# Mutational analysis of a nanobody against a Corynebacterium otitidis cold shock protein

The site on this CspA-family cold shock protein from Corynebacterium otitidis poses a mixed chemical problem. Exposed aromatic rings and proline lie among acidic and basic side chains on its strands and loops, so a binder must cover nonpolar surface while accommodating charges of both signs. All structures and binding effects described here are computational estimates that experiments would have to confirm.

Target sequence: MPRGKVKWYDADKGFGFASNPGFEDVYIGKQVLPEGVDELFPGQRVEFDFASGRRGPQALRLAVLDKPRTPHHKHSPEELNSMIEDVVRLLEGGVQSQLRNGRFPGRKEGEQVAEILRAIAAELDR

Starting nanobody: QVQLAESGGGLVQAGGSLRLSCAASGRTSSLTAMGWFRQAPGKERDFVAGIEVDDGSTYYADSVKGRFTITRDNYKNTLYLQMDSLKPEDTAVYYCKGYVEDEETDDFSSVWGQGTLVTVSS

Modelled complex:
Amino acid sequence: MPRGKVKWYDADKGFGFASNPGFEDVYIGKQVLPEGVDELFPGQRVEFDFASGRRGPQALRLAVLDKPRTPHHKHSPEELNSMIEDVVRLLEGGVQSQLRNGRFPGRKEGEQVAEILRAIAAELDR
Amino acid sequence: QVQLAESGGGLVQAGGSLRLSCAASGRTSSLTAMGWFRQAPGKERDFVAGIEVDDGSTYYADSVKGRFTITRDNYKNTLYLQMDSLKPEDTAVYYCKGYVEDEETDDFSSVWGQGTLVTVSS
């Protein structure tokens, strides 16, 4: 059976499409969703049968495959540790000294620090 | 869990442009994809565009292809929709949607923002 990825699915309208590598995208109607599955996510891996329909290939049967076994991190442990070291220096050397003097950091400094903090939080919250 | 906040909606003339933003907060590492949907008055909510978090793959509804661009800032956890060549038919409330996978329980869920109104005058 062909395998592909969900491109998009509109749960309110009850249809979407999956990729079929090397071929046209395959229409997915709500009637082929597995029992207990109310919607599909972009990027979900699927296995399907299809037939030619009036608007191109359409799925007759669909199964959602298991997700990849390997966790996806955007940064290596070494990169994450370097980012932590950087933000600690920025907080201790700049932000905290300004706050102790009754001042907020400037907009660019604040944006830089916040950006690093959000990236660190995203990796740790996995 | 995950909270979404949209901004950037407003009134614009046909042929104009707007940029929508959706800031994600909370357990944002559980997001696997994000997307934009819209609901015109008296109609069902329609898919507009989607993006995968991991590899950045993008998807568009045919009605917006070539006019709208979805992007995501990985550091800011902010989703954007650049809307160009706007038409009166694009008038709708635009919703940000987050697709959430809890790796500990393997549960799938989704979260919606409150919506931002876009009005395109002729």

Residues are numbered sequentially along each chain, without an antibody numbering scheme. In the starting model, the binder's three variable loops (CDR1, CDR2 and CDR3) gather around target Phe41 and Pro42, while its framework meets target Trp8, Asp10, Asp12 and Lys13. All mutations are in the binder, and each mutant is compared with the parent, the best design up to that point.

1. Ser29Asn in CDR1 is combined with Phe108Ile and Ser110Tyr in CDR3. Phe108 rests against target Phe41, Ser110 grazes target Glu39, and Ser29 has no lasting contact. The mutant ranks worse and cannot be placed reliably on the target. Loss of the aromatic pairing with Phe41 is a plausible cause, although the three effects cannot be separated.

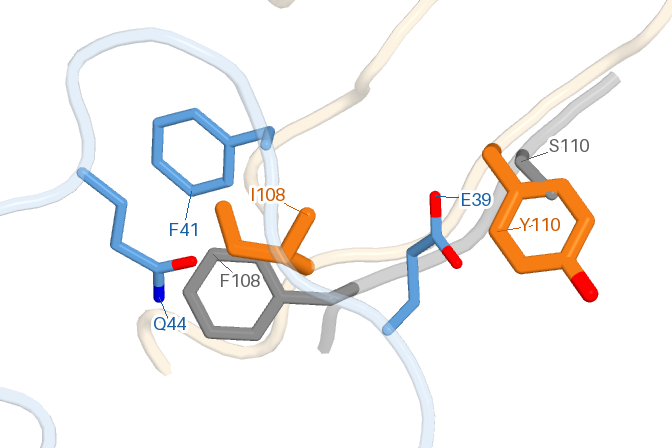
Phe108Ile and Ser110Tyr are shown near target Glu39, Phe41 and Gln44, with old side chains in gray, new ones in orange and target residues in blue. Throughout, dashed lines are the polar contacts of just the one model drawn; the text counts only contacts that most of the models share.

2. Thr32Arg alters a CDR1 residue that only brushes target Phe41. Glu52Asn alters a CDR2 residue that forms a salt bridge with target Lys5 and lies against Pro42 and Gly43. Predicted binding is stronger, and this mutant becomes the parent. Arg32 lies along target Phe41 and Arg69, pairs with Asp66 and hydrogen-bonds to the Lys67 backbone, while Asn52 exchanges the salt bridge for a hydrogen bond to the Pro42 backbone. The binder shifts, losing some framework contacts but engaging target Arg69 through its Leu31 backbone and Asp54. These gains apparently outweigh the closeness of the two positive arginines, though neither mutation can be credited alone.

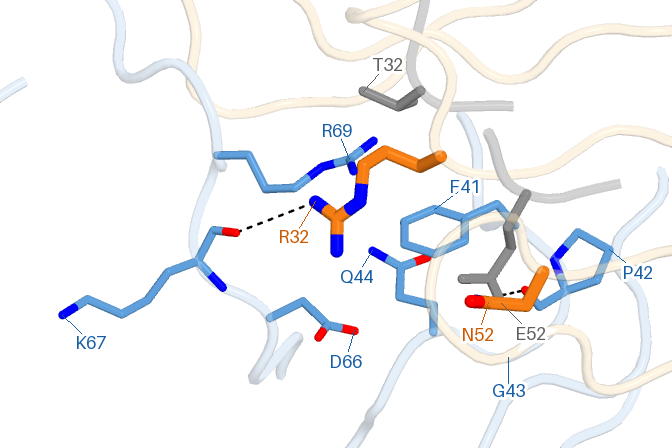
Glu52Asn and Thr32Arg are shown with target Phe41, Pro42, Gly43, Asp66, Lys67 and Arg69.

3. Glu101Arg, Glu103Gly and Ser110Leu all fall in CDR3. Glu101 contacts target Pro68 and Arg69 and hydrogen-bonds to the Arg69 backbone, Glu103 skims target Pro71, and Ser110 now hydrogen-bonds to target Glu39. Predicted affinity falls sharply, and no dependable binding pose emerges. Arginine may be repelled by the target's basic loop, and leucine has no hydroxyl to offer Glu39.

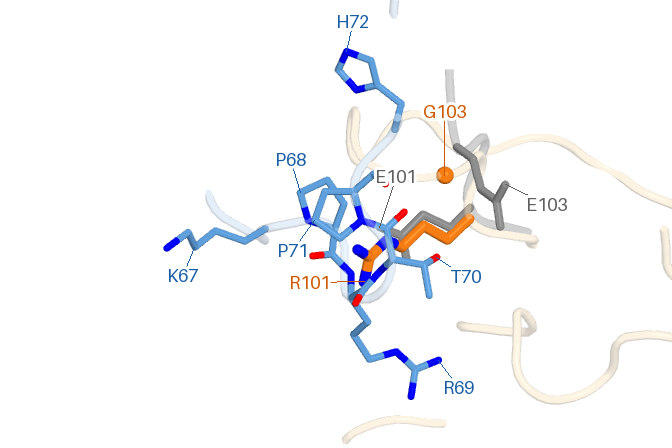
Glu101Arg and Glu103Gly are overlaid on the parent's pose beside target residues Lys67 to His72.

4. This mutant carries Tyr59Arg in CDR2, with Tyr99Phe and Thr105Tyr in CDR3. Tyr59 covers target Lys7, Pro42 and Gly43, Tyr99 spans target Glu39 to Pro42, and Thr105 makes no consistent contact. It is a much poorer predicted binder, with an uncertain placement. Replacing a flat ring with a positive charge next to Lys7 is one possible explanation.

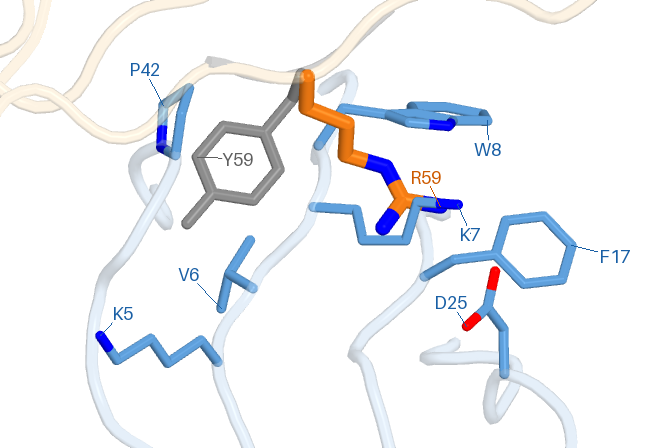
Tyr59Arg is overlaid on the parent's pose near target Lys5, Lys7, Trp8 and Pro42.

5. Asp106Gly, Asp107Lys and Phe108Trp change consecutive CDR3 residues. Asp106 touches target Pro68, Asp107 sits near the like charge of target Asp38, and Phe108 contacts Phe41. The combination is predicted to boost binding and is carried forward. Trp108 reaches target Val37, Glu39 and Val64 as well as Phe41, whereas Gly106 has no stable contact and Lys107 just reaches target Gly36. Framework Glu44 gains a salt bridge with target Lys13, and Arg45 gains them with target Asp10 and Asp12. The larger indole ring probably buries more nonpolar surface, but removing two acids may also contribute.

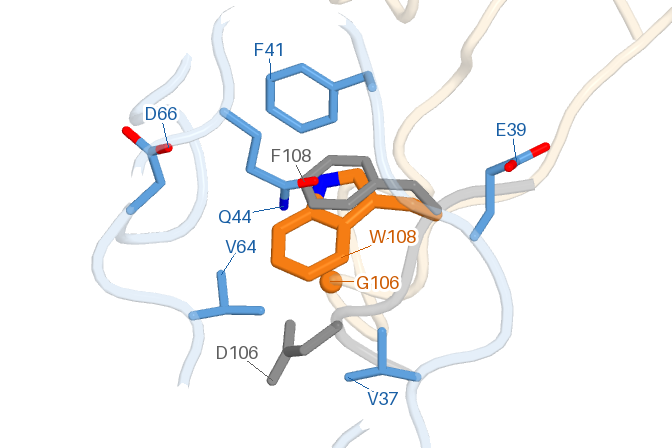
Phe108Trp and Asp106Gly are shown with the two binders superimposed, near target Val37, Glu39, Phe41 and Val64.

6. Ser29Gly and Ala33Ser in CDR1 accompany Tyr99Pro in CDR3. The Ser29 backbone hydrogen-bonds to target Arg69, Ala33 sits against Phe41 and Pro42, and Tyr99 extends from Glu39 to Pro42. The mutant ranks far worse. Ser33 adds a hydrogen bond to the Pro42 backbone and Pro99 meets Phe41 and Pro68, but the pose shifts and Gly29 bonds to target Asp125 instead. Binder Arg32 leaves Phe41, and Glu101 releases Pro68 and Arg69. Glycine and proline may reshape the loops at a cost that the added bond does not repay.

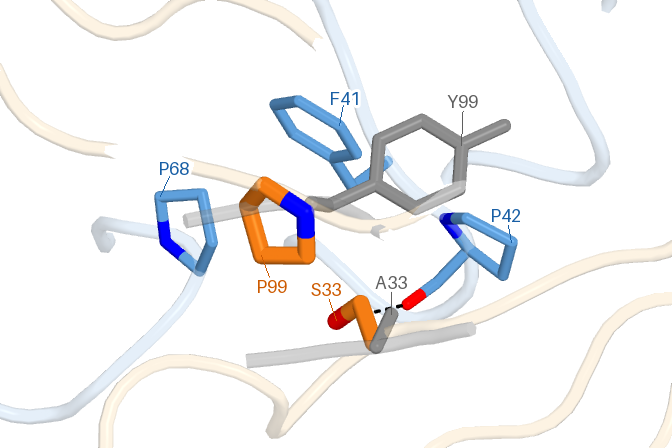
Tyr99Pro and Ala33Ser are shown with the two binders superimposed, near target Phe41, Pro42 and Pro68.

7. Ser30Tyr (CDR1), Ile51Asn (CDR2) and Glu101Lys (CDR3) are introduced together. Ser30 and Ile51 make marginal contact with target Arg69 and Pro42, respectively, while Glu101 holds Pro68 and the Arg69 backbone. Predicted binding is much weaker. Tyr30 only grazes target Arg126, Asn51 and Lys101 find no stable partner, and binder Trp108 loses Val37, Glu39 and Val64. As in mutant 3, a positive residue at 101 may suit the basic loop poorly, although disturbing the normally inward-facing Ile51 could also matter.

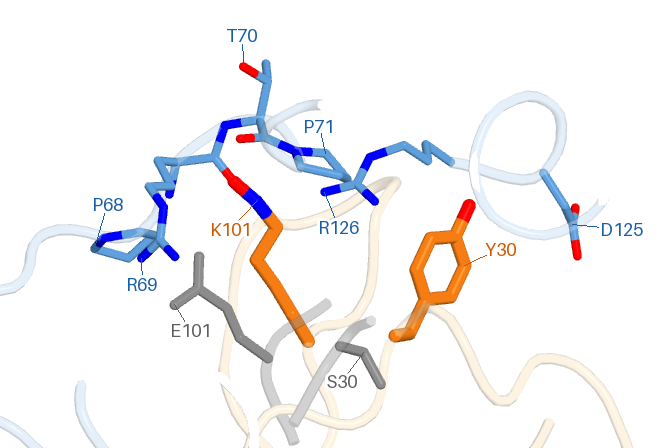
Glu101Lys and Ser30Tyr are shown with target Pro68, Arg69, Asp125 and Arg126.

8. Leu31Ile changes a CDR1 residue whose backbone bonds to target Arg69, and Tyr59Ala removes the ring over target Lys7, Pro42 and Gly43. The pair is predicted to diminish binding greatly. Ile31 retains only a faint contact with Arg69, Ala59 reaches only Lys7, and binder Trp108 loses both target valines. Alanine seems too small to cover this surface, though the lost CDR1 hydrogen bond may share the responsibility.

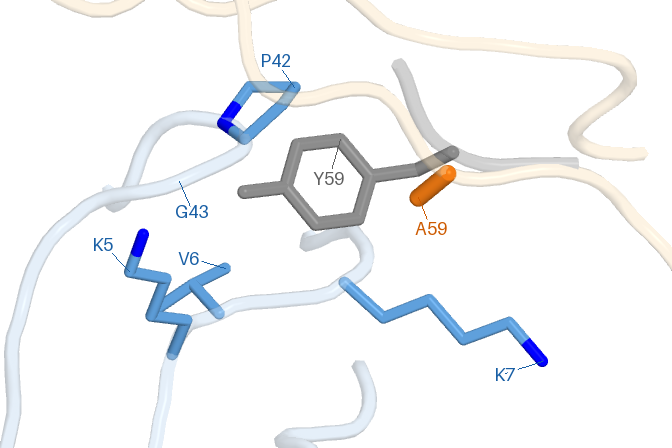
Tyr59Ala is shown with target Lys5, Lys7, Pro42 and Gly43.

9. Tyr59Phe removes only the hydroxyl from the ring that covers target Lys7, Pro42 and Gly43. Predicted affinity is essentially unchanged, and the parent is retained. Phe59 keeps all three contacts and adds target Lys5. The hydroxyl therefore appears dispensable, with the ring supplying the useful packing against proline and the hydrocarbon portion of lysine.

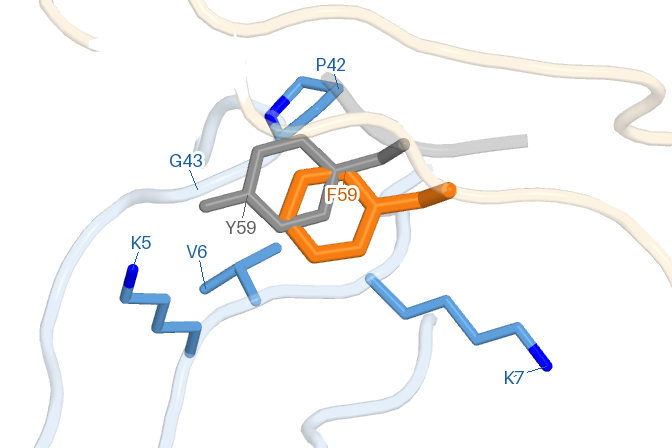
Tyr59Phe is shown beside target Lys5, Lys7, Pro42 and Gly43.

10. Arg32Lys, Tyr59Asp and Lys97His affect one residue in each CDR. Arg32 lies against target Phe41 and Arg69, and Tyr59 covers Lys7, Pro42 and Gly43. Lys97 pairs with target Glu39 and hydrogen-bonds to the target Tyr9 backbone. The mutant ranks far worse and has no well-defined pose. Lysine lacks arginine's flat guanidinium group, aspartate lacks a ring, and histidine is shorter than lysine and mostly neutral, so any of the three could be responsible.

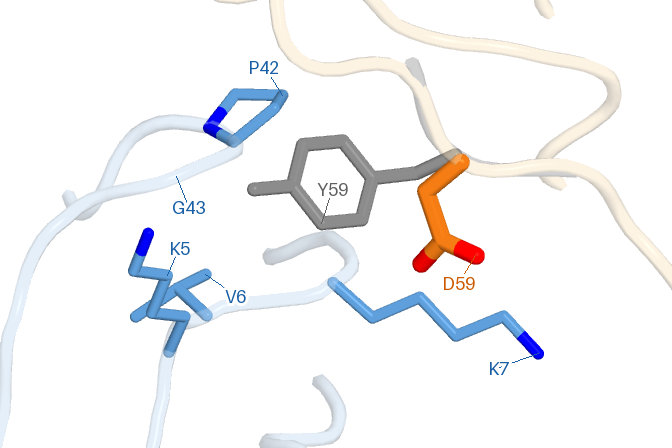
Tyr59Asp is overlaid on the parent's pose near target Lys5, Lys7, Pro42 and Gly43.

11. Tyr59Arg is now paired with Glu103Ser. Tyr59 has its usual contacts with target Lys7, Pro42 and Gly43, whereas Glu103 barely reaches target Asp125 and Arg126. Predicted affinity drops steeply, and the modelled placement is unreliable. Because Glu103 is peripheral and mutant 4 behaves similarly, Tyr59Arg is the likelier cause.

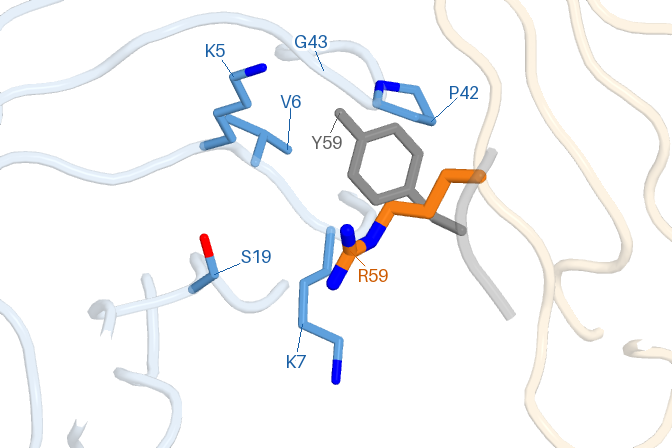
Tyr59Arg is shown with target Lys5, Lys7, Ser19, Pro42 and Gly43.

12. Lys107Glu reverses the charge of a CDR3 residue that makes only slight contact with target Gly36. The mutant ranks about level with the parent, which stays in place. Glu107 has no lasting contact, and binder Trp108 loses its contact with target Glu39. This tolerance suggests that the positive charge at 107 contributes little to the gain in mutant 5.

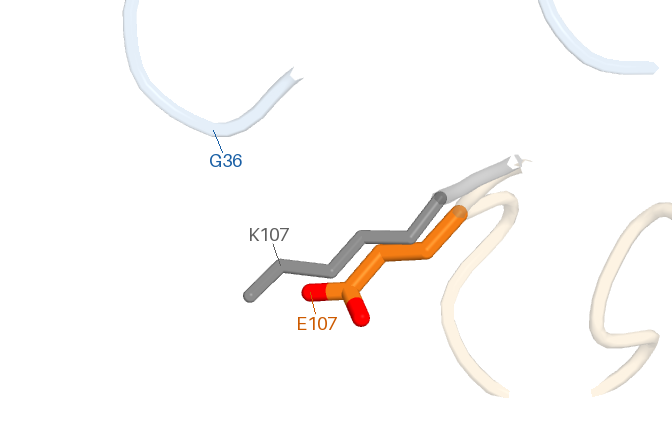
Lys107Glu is shown near target Gly36.

13. Tyr99Thr shortens the CDR3 side chain that lies across target Glu39, Leu40, Phe41 and Pro42. The result is a better predicted binder and becomes the parent. Thr99 contacts only Phe41, so its own contacts do not explain the gain. A compact residue may let its neighbors settle more closely around Phe41. The phenylalanine and proline tried here earlier came with other mutations and offer no clean comparison.

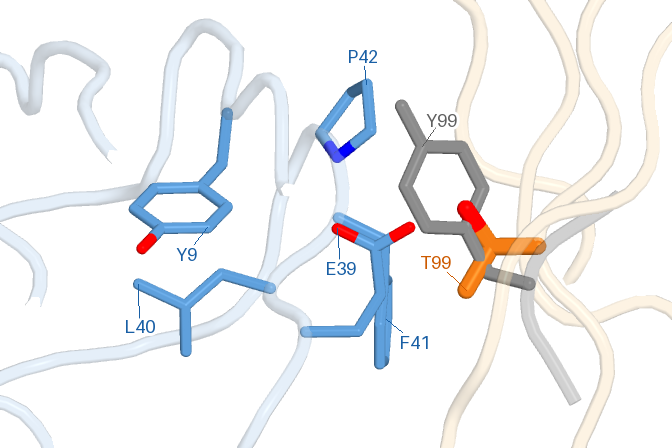
Tyr99Thr is shown with target Tyr9, Glu39, Leu40, Phe41 and Pro42.

14. Ser57Tyr enlarges a CDR2 residue that lightly touches target Gly43. Predicted binding is weaker. Tyr57 packs against target Lys5, and the contacts give no clear reason for the decline. An added aromatic contact is evidently not enough to improve the prediction.

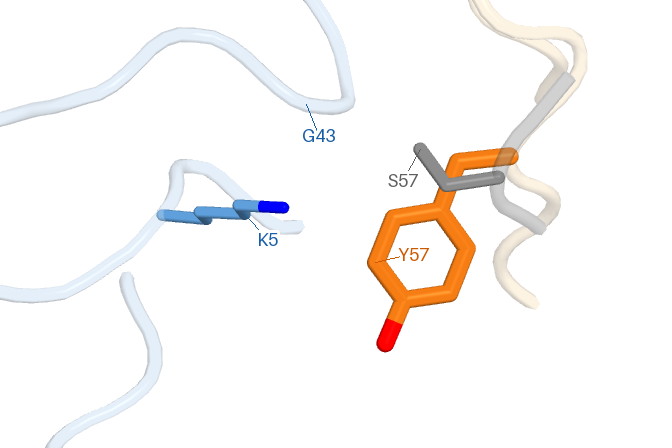
Ser57Tyr is shown with target Lys5 and Gly43.

15. Gly50Arg adds a long, charged side chain in CDR2, where glycine just meets target Pro42. This single mutation is predicted to diminish binding severely, leaving no credible pose. The absence of a side chain at 50 probably lets Pro42 approach the binder, and arginine would crowd that space.

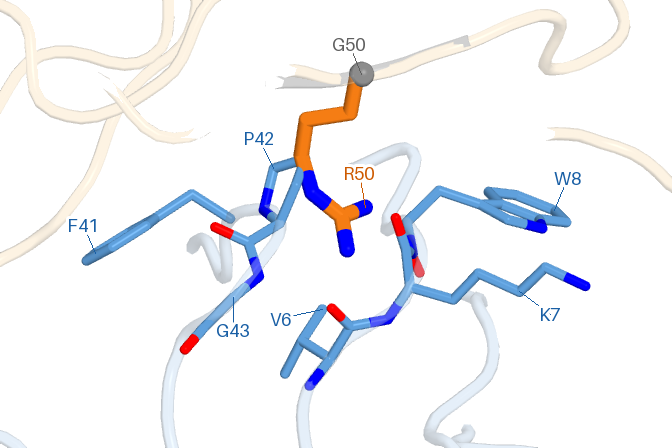
Gly50Arg is overlaid on the parent's pose near target Lys7, Trp8, Phe41 and Pro42.

16. Asn52Phe in CDR2 is combined with Ser110Arg in CDR3. Asn52 hydrogen-bonds to the target Pro42 backbone and rests on Gly43, while Ser110 hydrogen-bonds to target Glu39. The mutant is a far poorer predicted binder and cannot be positioned with confidence. Phenylalanine cannot replace the asparagine's hydrogen bond, and arginine, although opposite in charge to Glu39, may be too bulky.

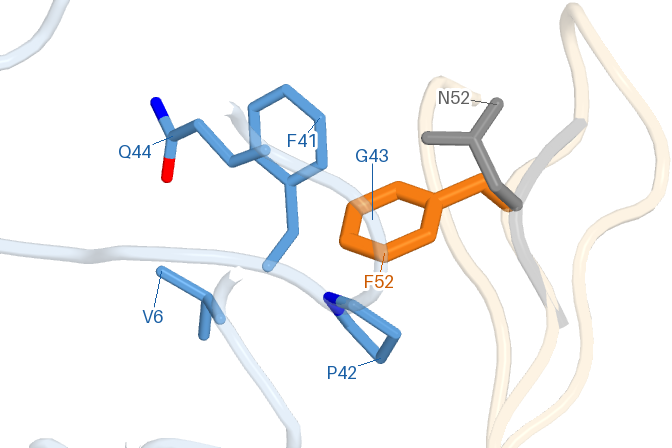
Asn52Phe is overlaid on the parent's pose near target Phe41, Pro42, Gly43 and Gln44.

17. Ser29Thr adds a methyl group to a CDR1 residue whose backbone hydrogen-bonds to target Arg69. Predicted binding stays about the same, and the mutation is not kept. Thr29 preserves the bond, as expected for a conservative change where the interaction runs through the main chain.

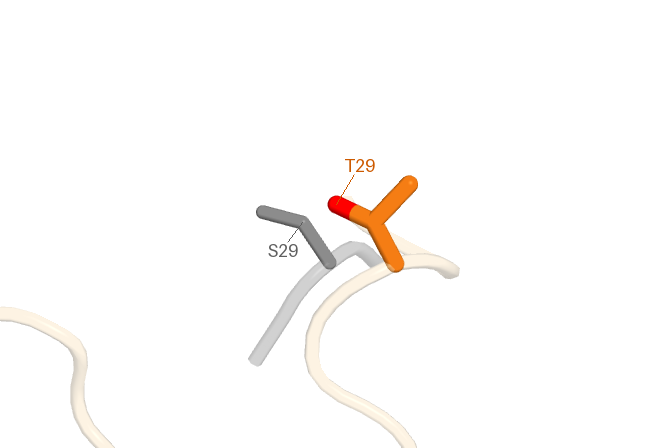
Ser29Thr is shown with no target residue close enough to be drawn.

18. Ser30Lys and Arg32Asn in CDR1 join Tyr59Thr in CDR2. Ser30 brushes target Arg69, Arg32 lies against Phe41 and Arg69, and Tyr59 covers Lys7, Pro42 and Gly43. The mutant ranks much worse, with no trustworthy pose. Two broad packing side chains are shortened and a positive charge is added near Arg69, each of which could contribute.

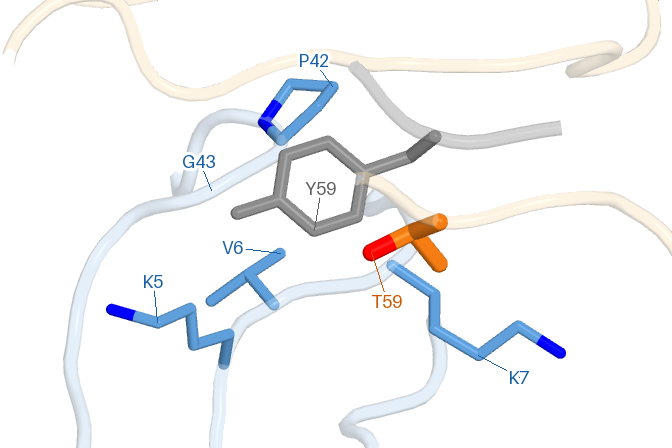
Tyr59Thr is shown with target Lys5, Lys7, Pro42 and Gly43.

The best design overall is mutant 13, which carries Thr32Arg, Glu52Asn, Tyr99Thr, Asp106Gly, Asp107Lys and Phe108Trp. It ranks far better than the starting nanobody, and its interface is predicted with confidence.

Final nanobody: QVQLAESGGGLVQAGGSLRLSCAASGRTSSLRAMGWFRQAPGKERDFVAGINVDDGSTYYADSVKGRFTITRDNYKNTLYLQMDSLKPEDTAVYYCKGTVEDEETGKWSSVWGQGTLVTVSS

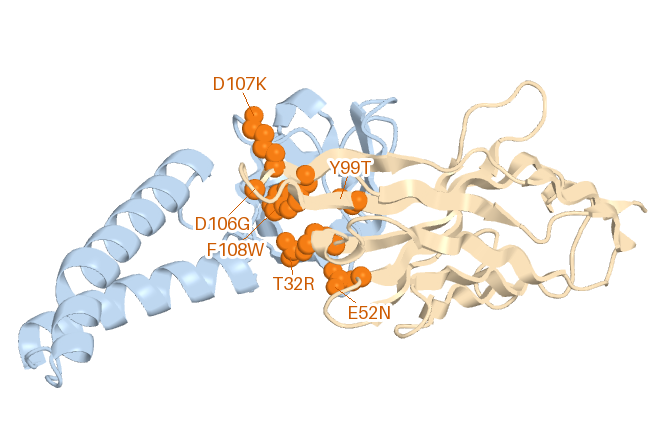
The final complex is shown with the target in pale blue, the binder in pale orange and the side chains that differ from the start as orange spheres.

The predictions favor a binder that closely surrounds target Phe41 and Pro42. Binder Arg32, Ala33 and a compact Thr99 contact Phe41, and a large aromatic Trp108 extends the coverage to target Val37, Val64 and Pro68. Around Pro42, the favored arrangement is glycine at 50, a small hydrogen-bonding residue such as asparagine at 52, and tyrosine or phenylalanine at 59. Only the preferences at 50 and 99, and the equivalence of the two rings at 59, rest on single mutations.

Polar contacts border this core in the favored model. Binder Lys97 and Ser110 hold target Glu39, while Asp54, Glu101 and the CDR1 backbone hold target Arg69. In the framework, Phe47 rests on target Trp8, Arg45 pairs with target Asp10 and Asp12, and acidic residues meet target Lys7 and Lys13. Position 107 accepts either charge, and position 29 accepts serine or threonine. The predictions argue against arginine at 50 and tyrosine at 57. On the less direct evidence of combined mutations, they also disfavor nonaromatic residues at 59, positive charge at 101, replacement of Arg32 and bulky side chains at 52 or 110.